Scientist: The target is an ASCH domain-containing protein, possibly just one domain of it, and the binder is a 63-residue minibinder.

Target: MKALSMKQPWGYLVQTGLKTIETRKWKTNYRGDILFVASKKIDTNFFDVVLTDQLINTHIDLDKLKNPKLGVALCIAELYDIKPMTVEHEASAFCETYPGAYSWFLRNIREVKPFPVTGKLSLFDVEVPL

Starting binder: MDVDKYISQLPKDFQERVEKGGESAKKKLERIVKKALRRGITDPKDLVKLLYVVVYFVYDPNQ

Folding the sequences together gives this model.
């Protein structure tokens, strides 16, 4: 299965189904399921980047946001489209647009039993335990 | 900017975490409040709650 690594707590937002758009400065022709993997890193700039109004209005569990799982698989979602990011995508991405951004459209979010995964750059292959 | 009026409403130990972070911490909290205001969060209780979360997450004394 294709996997994508994310710094926490961004991965938690995808796992909840609240963040249905991931953003990257690159795109792919791949469409289908992606395993989202939490890297071993916390994004220390998260609160500088995140839409704070969106975060407050969704009543996010603060304990899970602060103490996210690290270095493990979190969930699977279907990547069904990629488009240049626009302001209409911001609420679903939980961030403002930035130069060169592409919006990766996700649906059918489902959790997986966590298992260790070492993150790699871009899309990488992982064998998901049954 | 009146970020200090929101900081003063945090628990005392959280105010001490901000103080230990110095000018950099205050500037970060100020940017976060300005962004929230620009996006329409104006209730002081919500702004204090937001700062509580940021201090809890970023200025953890156990790191």
């Amino acid at each position: 299965m294709k996997a994508l690594s994310m710094k926490q707590p961004w991965g938690y937002l995808v796992q909840t189904g609240l963040k249905t758009i991931e953003t990257r400065k690159w795109k792919t022709n791949y469409r289908g399921d992606i395993l989202f993997v939490a890297s071993k890193k916390i994004d220390t700039n998260f609160f500088d980047v995140v839409l704070t109004d969106q975060l407050i209005n969704t009543h996010i569990d603060l304990d899970k946001l602060k103490n996210p799982k690290l270095g493990v698989a979190l969930c699977i979602a279907e990547l069904y489209d990629i488009k240049p990011m626009t302001v209409e995508h911001e609420a679903s991405a939980f961030c403002e647009t930035y130069p060169g951004a592409y919006s990766w459209f996700l649906r059918n979010i489902r959790e997986v039993k966590p298992f260790p995964v070492t993150g790699k750059l871009s899309l990488f292959d992982v064998e998901v335990p049954l | 900017m009146d970020v200090d009026k929101y900081i003063s409403q945090l628990p005392k130990d959280f105010q001490e975490r901000v103080e230990k972070g110095g000018e950099s911490a205050k500037k970060k909290l100020e940017r976060i409040v300005k962004k929230a205001l620009r996006r329409g969060i104006t209730d002081p209780k919500d702004l204090v709650k937001l700062l509580y979360v940021v201090v809890y997450f970023v200025y953890d004394p156990n790191q």

What does the site look like?

Colleague: It spans short helices and loops, with hydrophobic F47, L51, I56, L62 and L65, acidic D48, D53 and E96, and basic K66. The binder meets it mainly through helices 3 and 4. All structures here are computed, so every binding effect is a prediction rather than a measurement.

Scientist: The first candidate is K35A. The binder's K35 hydrogen-bonds to the backbone of target D48 and V49 and lies against E96. Would the swap help or hurt?

Colleague: Neither, really, in the prediction. Alanine makes no lasting contact, so the lysine seems dispensable in this design. We keep the starting sequence as the current lead.

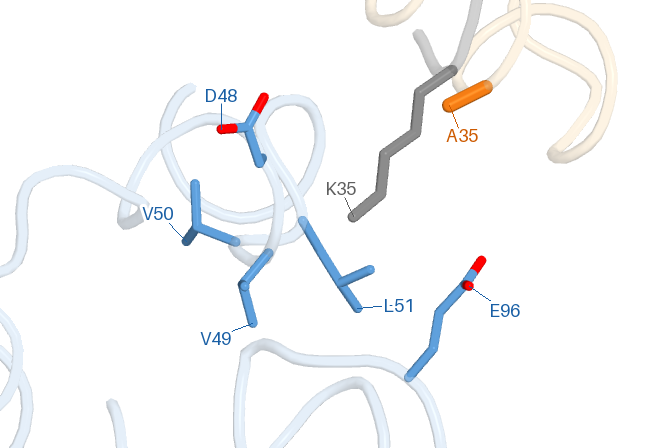
K35A near target D48, V49 and E96, with the old side chain gray, the new one orange and target residues blue. In every panel, a dashed line is a polar contact in that particular model; a bond that most other predictions lack is treated as absent in the text.

Scientist: Next come R31Q, R38M and R39T. Binder R31 forms a salt bridge with target D48, R38 with E96, and R39 with D53 and E96 while resting on L51. How does this candidate compare?

Colleague: It is predicted to bind more weakly and cannot be placed reliably. Losing positive charge opposite an acidic surface is the likely cause, though the swaps can't be separated.

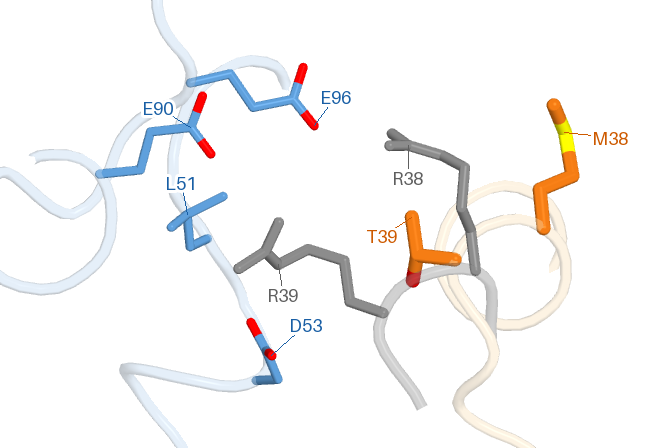
R39T and R38M near target L51, D53 and E96.

Scientist: Characterise R39V alone, which replaces the arginine linking target L51, D53 and E96.

Colleague: Impaired binding is predicted, again without a dependable structure. This isolates R39. Valine is hydrophobic enough for L51, but short and uncharged, so it presumably leaves both carboxylates without that partner.

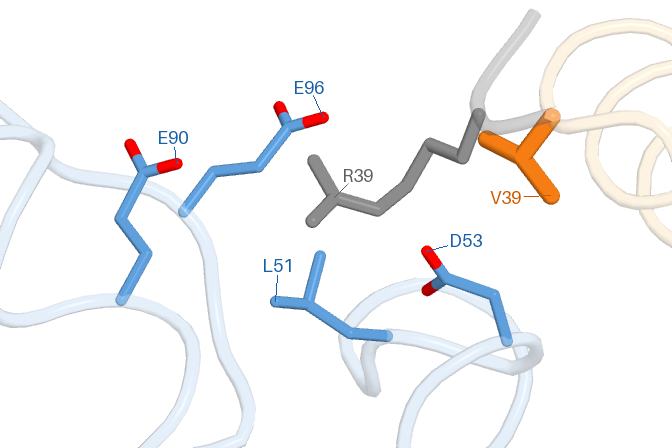
R39V near target L51, D53 and E96.

Scientist: Take R39Q at that same spot, with Y56R in helix 4, where the tyrosine lies against target K66. Better or worse?

Colleague: Worse, as modelled, and the placement is uncertain. Glutamine can hydrogen-bond but cannot form salt bridges, and R56 may put a positive charge beside K66. Either could contribute.

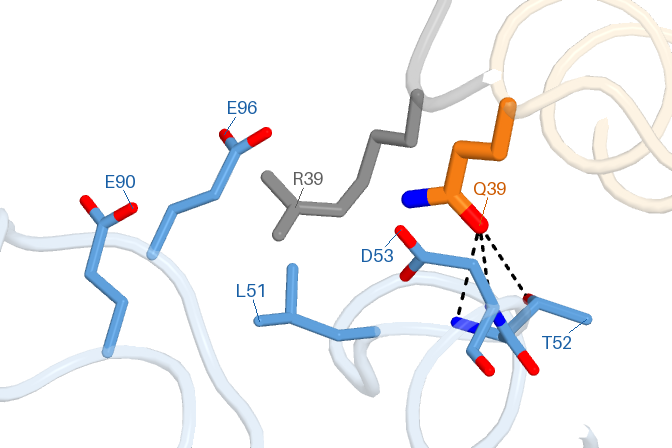
R39Q near target L51, D53 and E96.

Scientist: K28F changes a helix 3 lysine that pairs with target D48. How should it rank?

Colleague: Above the current lead in predicted binding. The ring settles against F47 and D48, and binder V53 gains contact with T52. Covering the hydrophobic F47 may be worth more than an exposed salt bridge. K28F is carried forward.

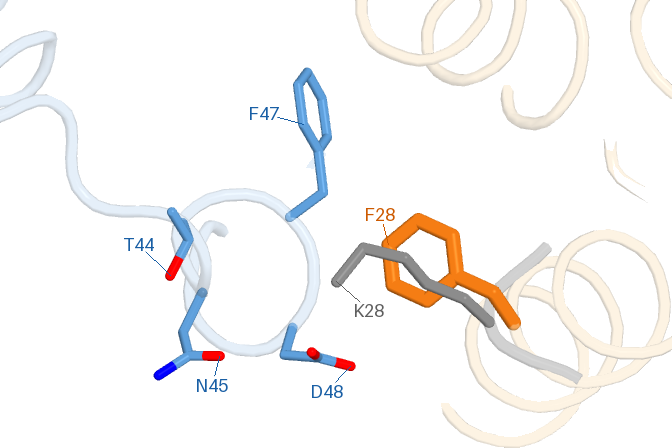
K28F near target F47 and D48.

Scientist: Would K35R with K49R help or hurt? Binder K35 now bonds to the backbone of target D48, V49 and V50, while K49 only grazes I56.

Colleague: Hurt, by the prediction. R35 keeps the D48 and V50 bonds but misses V49. R49 leans on I56 and bonds to its backbone and to H59, yet binder L50, V53 and Y56 lose contacts with D53, T52 and K66. The new bonds may come at the cost of helix 4's fit.

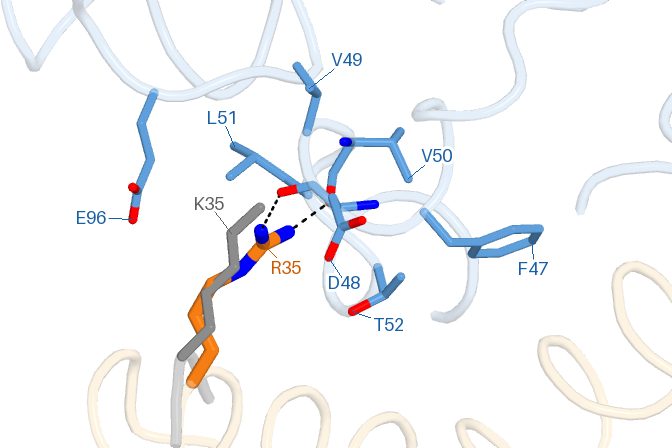
K35R near target D48, V49 and V50.

Scientist: Describe F28D with V58F. Both old residues touch target F47, and F28 also touches D48.

Colleague: That candidate is expected to bind more weakly. F58 still meets F47, but D28 holds on to nothing, and binder L50 and V53 lose contacts. An aspartate near D48 could be repelled, or the larger F58 could nudge helix 4 away.

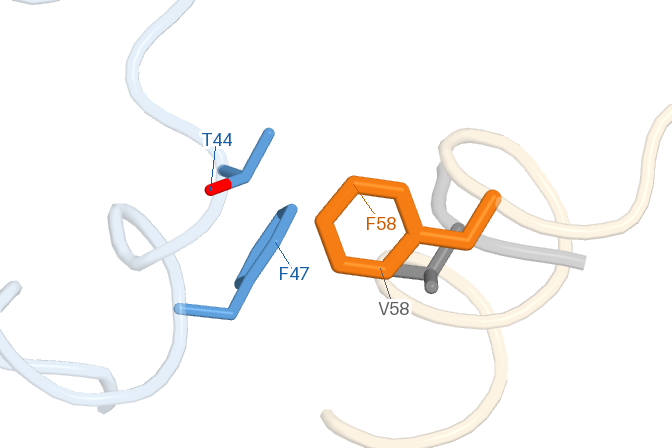
V58F near target T44 and F47.

Scientist: Now A36G, V54A and F57L. Binder A36 has no stable contact, V54 touches target F47, and F57 touches F47, L65 and K66. What is the outcome?

Colleague: Improved binding is predicted, with a shifted pose. G36 brushes T52, A54 still meets F47, and L57 sits against P9, I42 and K66. Binder R39, I41 and D46 gain contacts with D53, T52 and I56, while a few others go, including F28 with F47. Smaller side chains may let the helices seat differently, though no single swap can take the credit. All three join the current lead.

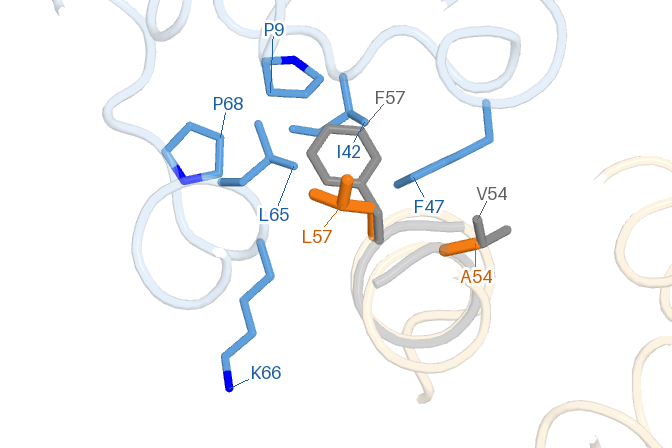
F57L and V54A near target P9, I42, F47 and K66, with the old binder laid onto the new pose.

Scientist: Does R39V with A54I leave binding better or worse? R39 still bridges target D53 and E96, and A54 faces F47.

Colleague: Far worse in the prediction, with no trustworthy placement. R39V was already costly alone, and isoleucine may also crowd F47.

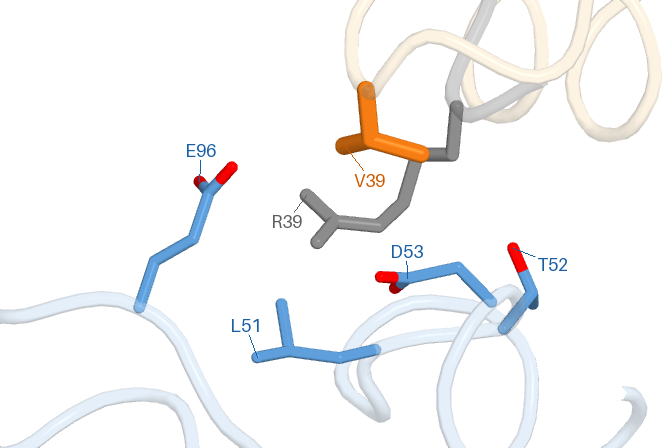
R39V near target L51, D53 and E96.

Scientist: Rank R31Q, G36A and R38E together. Binder R31 pairs with target D48, G36 skims T52, and R38 pairs with E96.

Colleague: Far below the current lead in predicted binding, and the complex is poorly defined. Q31 gives up a charge, E38 could repel E96, and the added methyl at 36 might obstruct T52. Their shares are unknown.

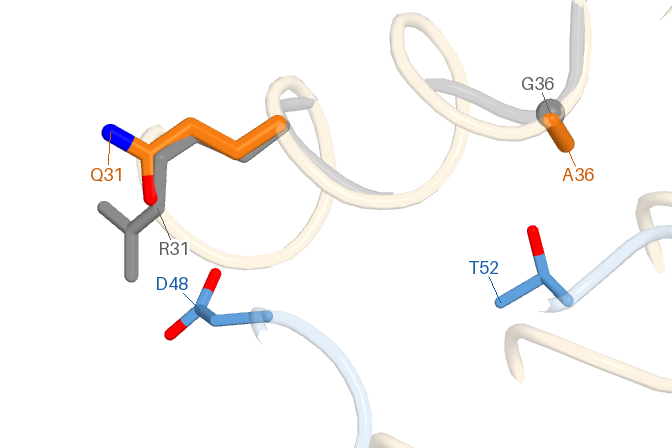
R31Q and G36A near target D48 and T52, with the variant laid onto the earlier design's pose.

Scientist: Would K35M help or hurt? The lysine bonds to the target backbone at D48, V49 and V50.

Colleague: Hurt badly, as computed. M35 contacts F47 and the pose moves. Binder D13 and R17 reach K66, but R39 loses L51 and D53, bonding to T52 instead. Since alanine was tolerated in the starting design, lost hydrogen bonds may not be the whole explanation. Methionine may favor a poorer pose, or this lead may depend more on the lysine.

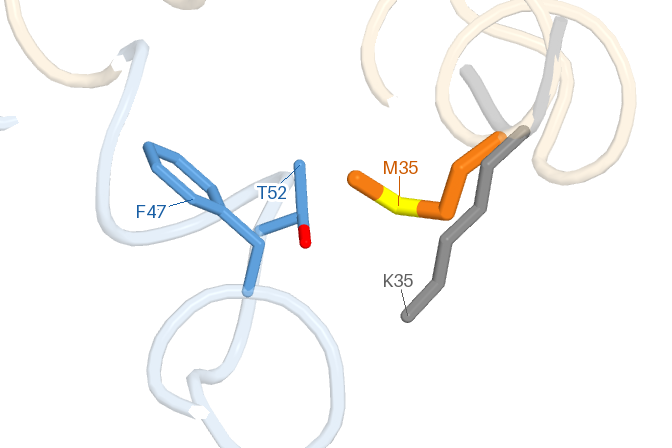
K35M near target F47 and T52, with the old binder laid onto the new pose.

Scientist: How does R39M with A54V compare? The arginine spans target L51, D53 and E96, and the alanine touches F47.

Colleague: It is modelled as binding much more weakly, with no settled arrangement. Methionine offers length without charge, which probably doesn't satisfy the acids. Valine worked at 54 in earlier leads, but may suit this pose less.

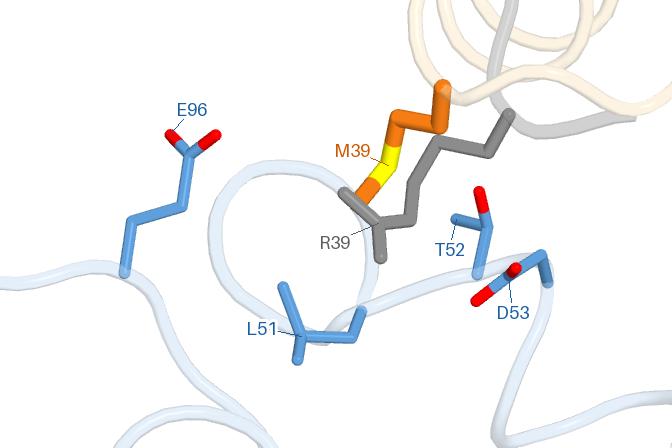
R39M near target L51, D53 and E96.

Scientist: Characterise R38F, R39K and A54V. Both arginines pair with target E96, R39 also with D53, and A54 meets F47.

Colleague: Severely impaired binding is predicted, without a reliable structure. Lysine keeps the charge but lacks arginine's broad guanidinium group, which may matter for bridging the acids. The accompanying swaps prevent a verdict on lysine itself.

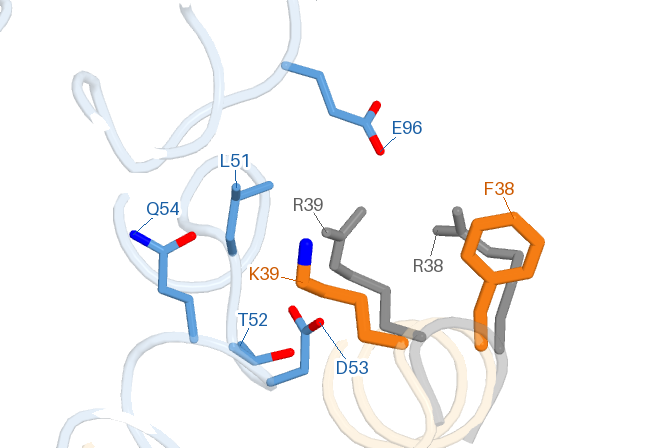
R39K and R38F near target L51, D53 and E96, with the variant laid onto the earlier design's pose.

Scientist: Next is F28Q with K35R. Binder F28 now touches only target D48, and K35 bonds to the backbone from D48 to V50. Better or worse?

Colleague: Better, the prediction says. Q28 hydrogen-bonds to D48 and the T44 backbone. R35 keeps the lysine's bonds, lies along D48 and V49, and adds a salt bridge to E96, while binder L50 gains F47. With the ring already off F47, a polar residue plausibly fits 28 better. K35R fared worse alongside K49R, so its partner or the pose seems to matter. Both swaps are kept.

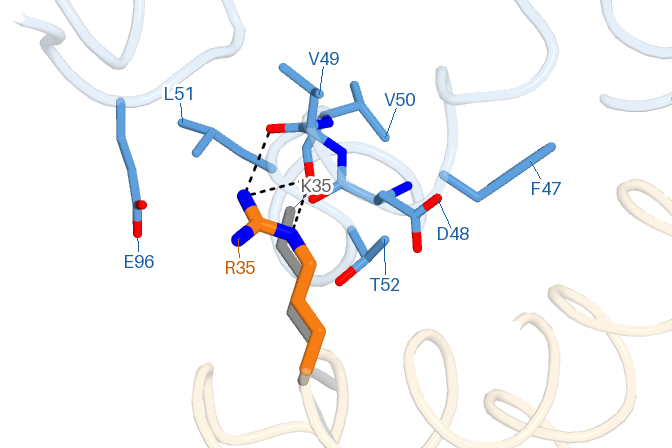
K35R near target D48, V49, V50 and E96.

Scientist: Where does V53L with Y56W rank? Binder V53 touches target F47, L62 and K66, and Y56 lies against K66.

Colleague: Above the current lead, as predicted. L53 keeps those contacts and reaches L65, while W56 rests on K66 and hydrogen-bonds to its backbone. Leucine probably fills the hydrophobic patch more fully, and the indole offers both a broad face and a hydrogen-bond donor. The pair goes forward, with the credit shared.

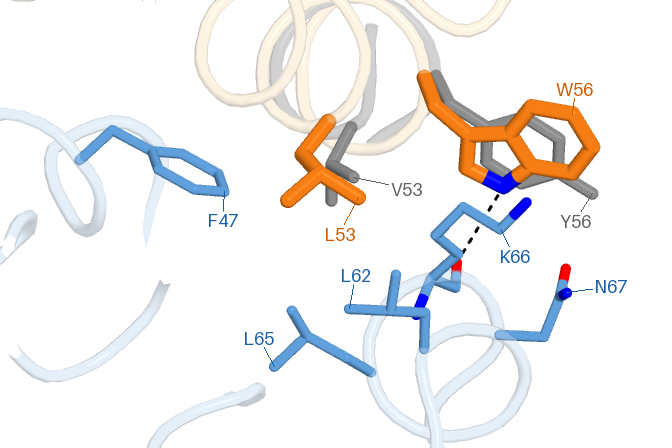
V53L and Y56W near target F47, L62, L65 and K66.

Scientist: Would L50I with L53Y help or hurt? Binder L50 touches target T52 and I56, and L53 touches F47, L62, L65 and K66.

Colleague: Neither, really; predicted binding is about equal. I50 adds F47, Y53 trades L65 for a hydrogen bond to D63, and binder Y52 engages K66. But binder K49 loses I56, and L57 loses F47 and K66. The gains and losses appear to cancel, so the current lead stays.

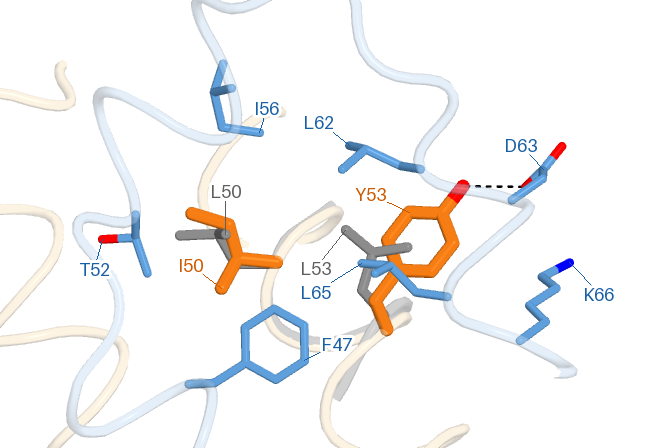
L53Y and L50I near target F47, T52, I56, L62 and D63.

Scientist: Describe Q28K. The glutamine bonds to target D48 and the T44 backbone.

Colleague: It is predicted to bind more weakly. K28 keeps the T44 bond, adds one to N45 and forms a salt bridge with D48, and binder Y52 touches K66. Those contacts don't explain the drop. Lysine also lost to phenylalanine here, so perhaps its charge costs more to strip of water than it repays.

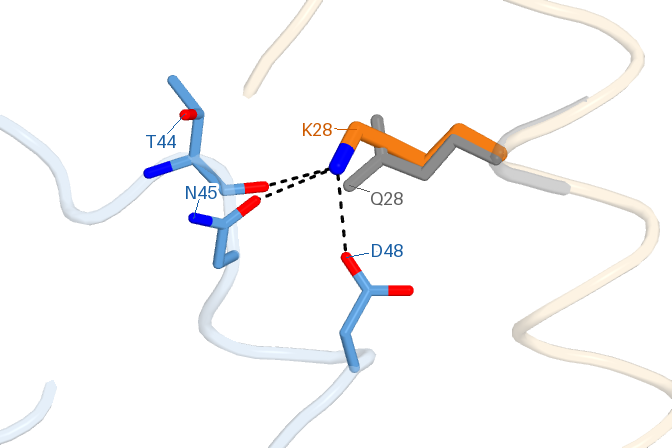
Q28K near target T44, N45 and D48.

Scientist: And the outcome of R31I with R39V? Binder R31 pairs with target D48, and R39 with D53 and E96.

Colleague: Greatly impaired binding is expected, and the binder has no convincing placement. Hydrophobic side chains cannot replace those ion pairs, and the improvements elsewhere apparently don't compensate.

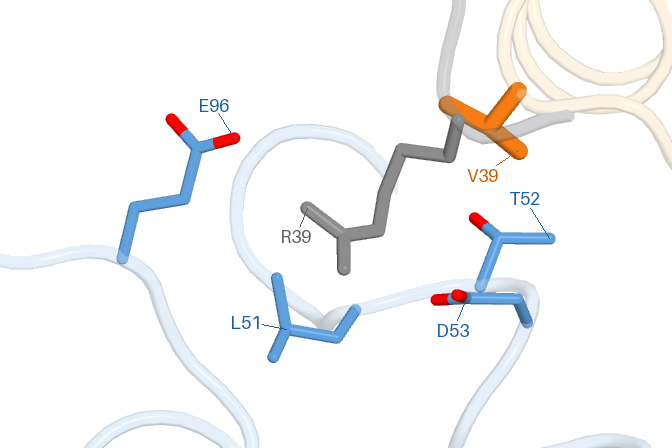
R39V near target L51, D53 and E96.

Scientist: I41T changes a binder loop residue resting against target T52 and D53. Better or worse?

Colleague: Neither; modelled binding looks about equal. T41 only skims D53, while binder W56 gains contact and a hydrogen bond with N67. Either the loop contact matters little or that gain offsets it. The current lead keeps isoleucine.

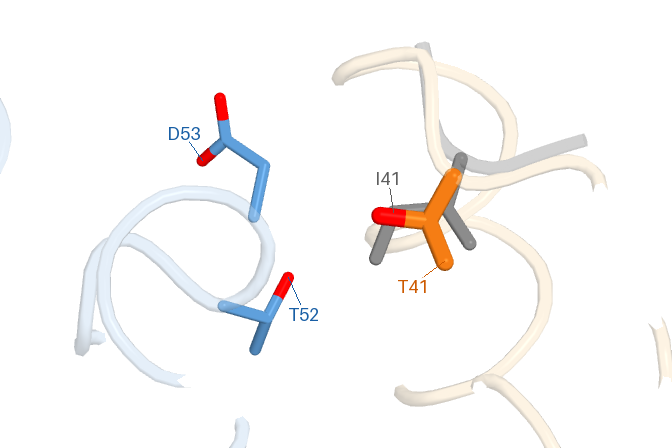
I41T near target T52 and D53.

Scientist: Which design comes out best overall?

Colleague: The current lead, carrying K28Q, K35R, A36G, V53L, V54A, Y56W and F57L relative to the start. It is predicted to bind far better, with a confidently modelled interface.

Final binder: MDVDKYISQLPKDFQERVEKGGESAKKQLERIVKRGLRRGITDPKDLVKLLYLAVWLVYDPNQ

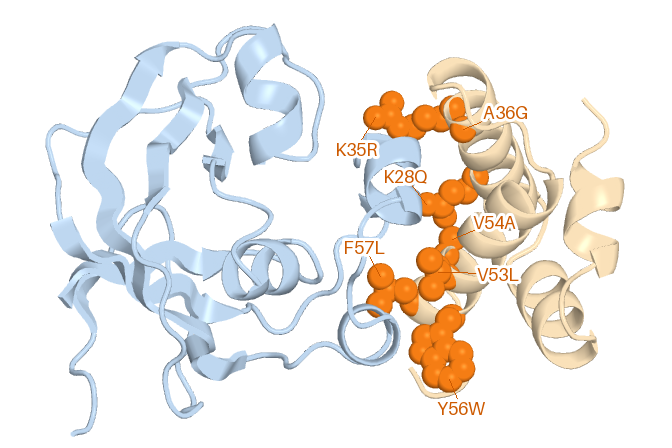
The final complex, with the target pale blue, the binder pale orange and side chains that differ from the start as orange spheres.

Scientist: So what does this target want from a binder?

Colleague: The predictions favor arginines on helix 3 facing the acids: R31 at target D48, R35 at E96 and the backbone from D48 to V50, and especially R39 across L51, D53 and E96. Every candidate replacing R39 fares worse, while the evidence for R31 and R35 comes from combined swaps. At 28, uncharged residues beat lysine, with glutamine suiting the final pose.

They also favor hydrophobic cover for target F47 and its neighbors, from binder I32, L53, A54 and L57, with L50 on T52 and I56, and W56 against K66. Small residues at 36 and 54 accompany the preferred pose, while 41, and 50 and 53 changed together, allow some variation. The predictions argue against removing the arginines, placing acids opposite target D48 or E96, putting methionine at 35, and assuming that extra contacts mean tighter binding.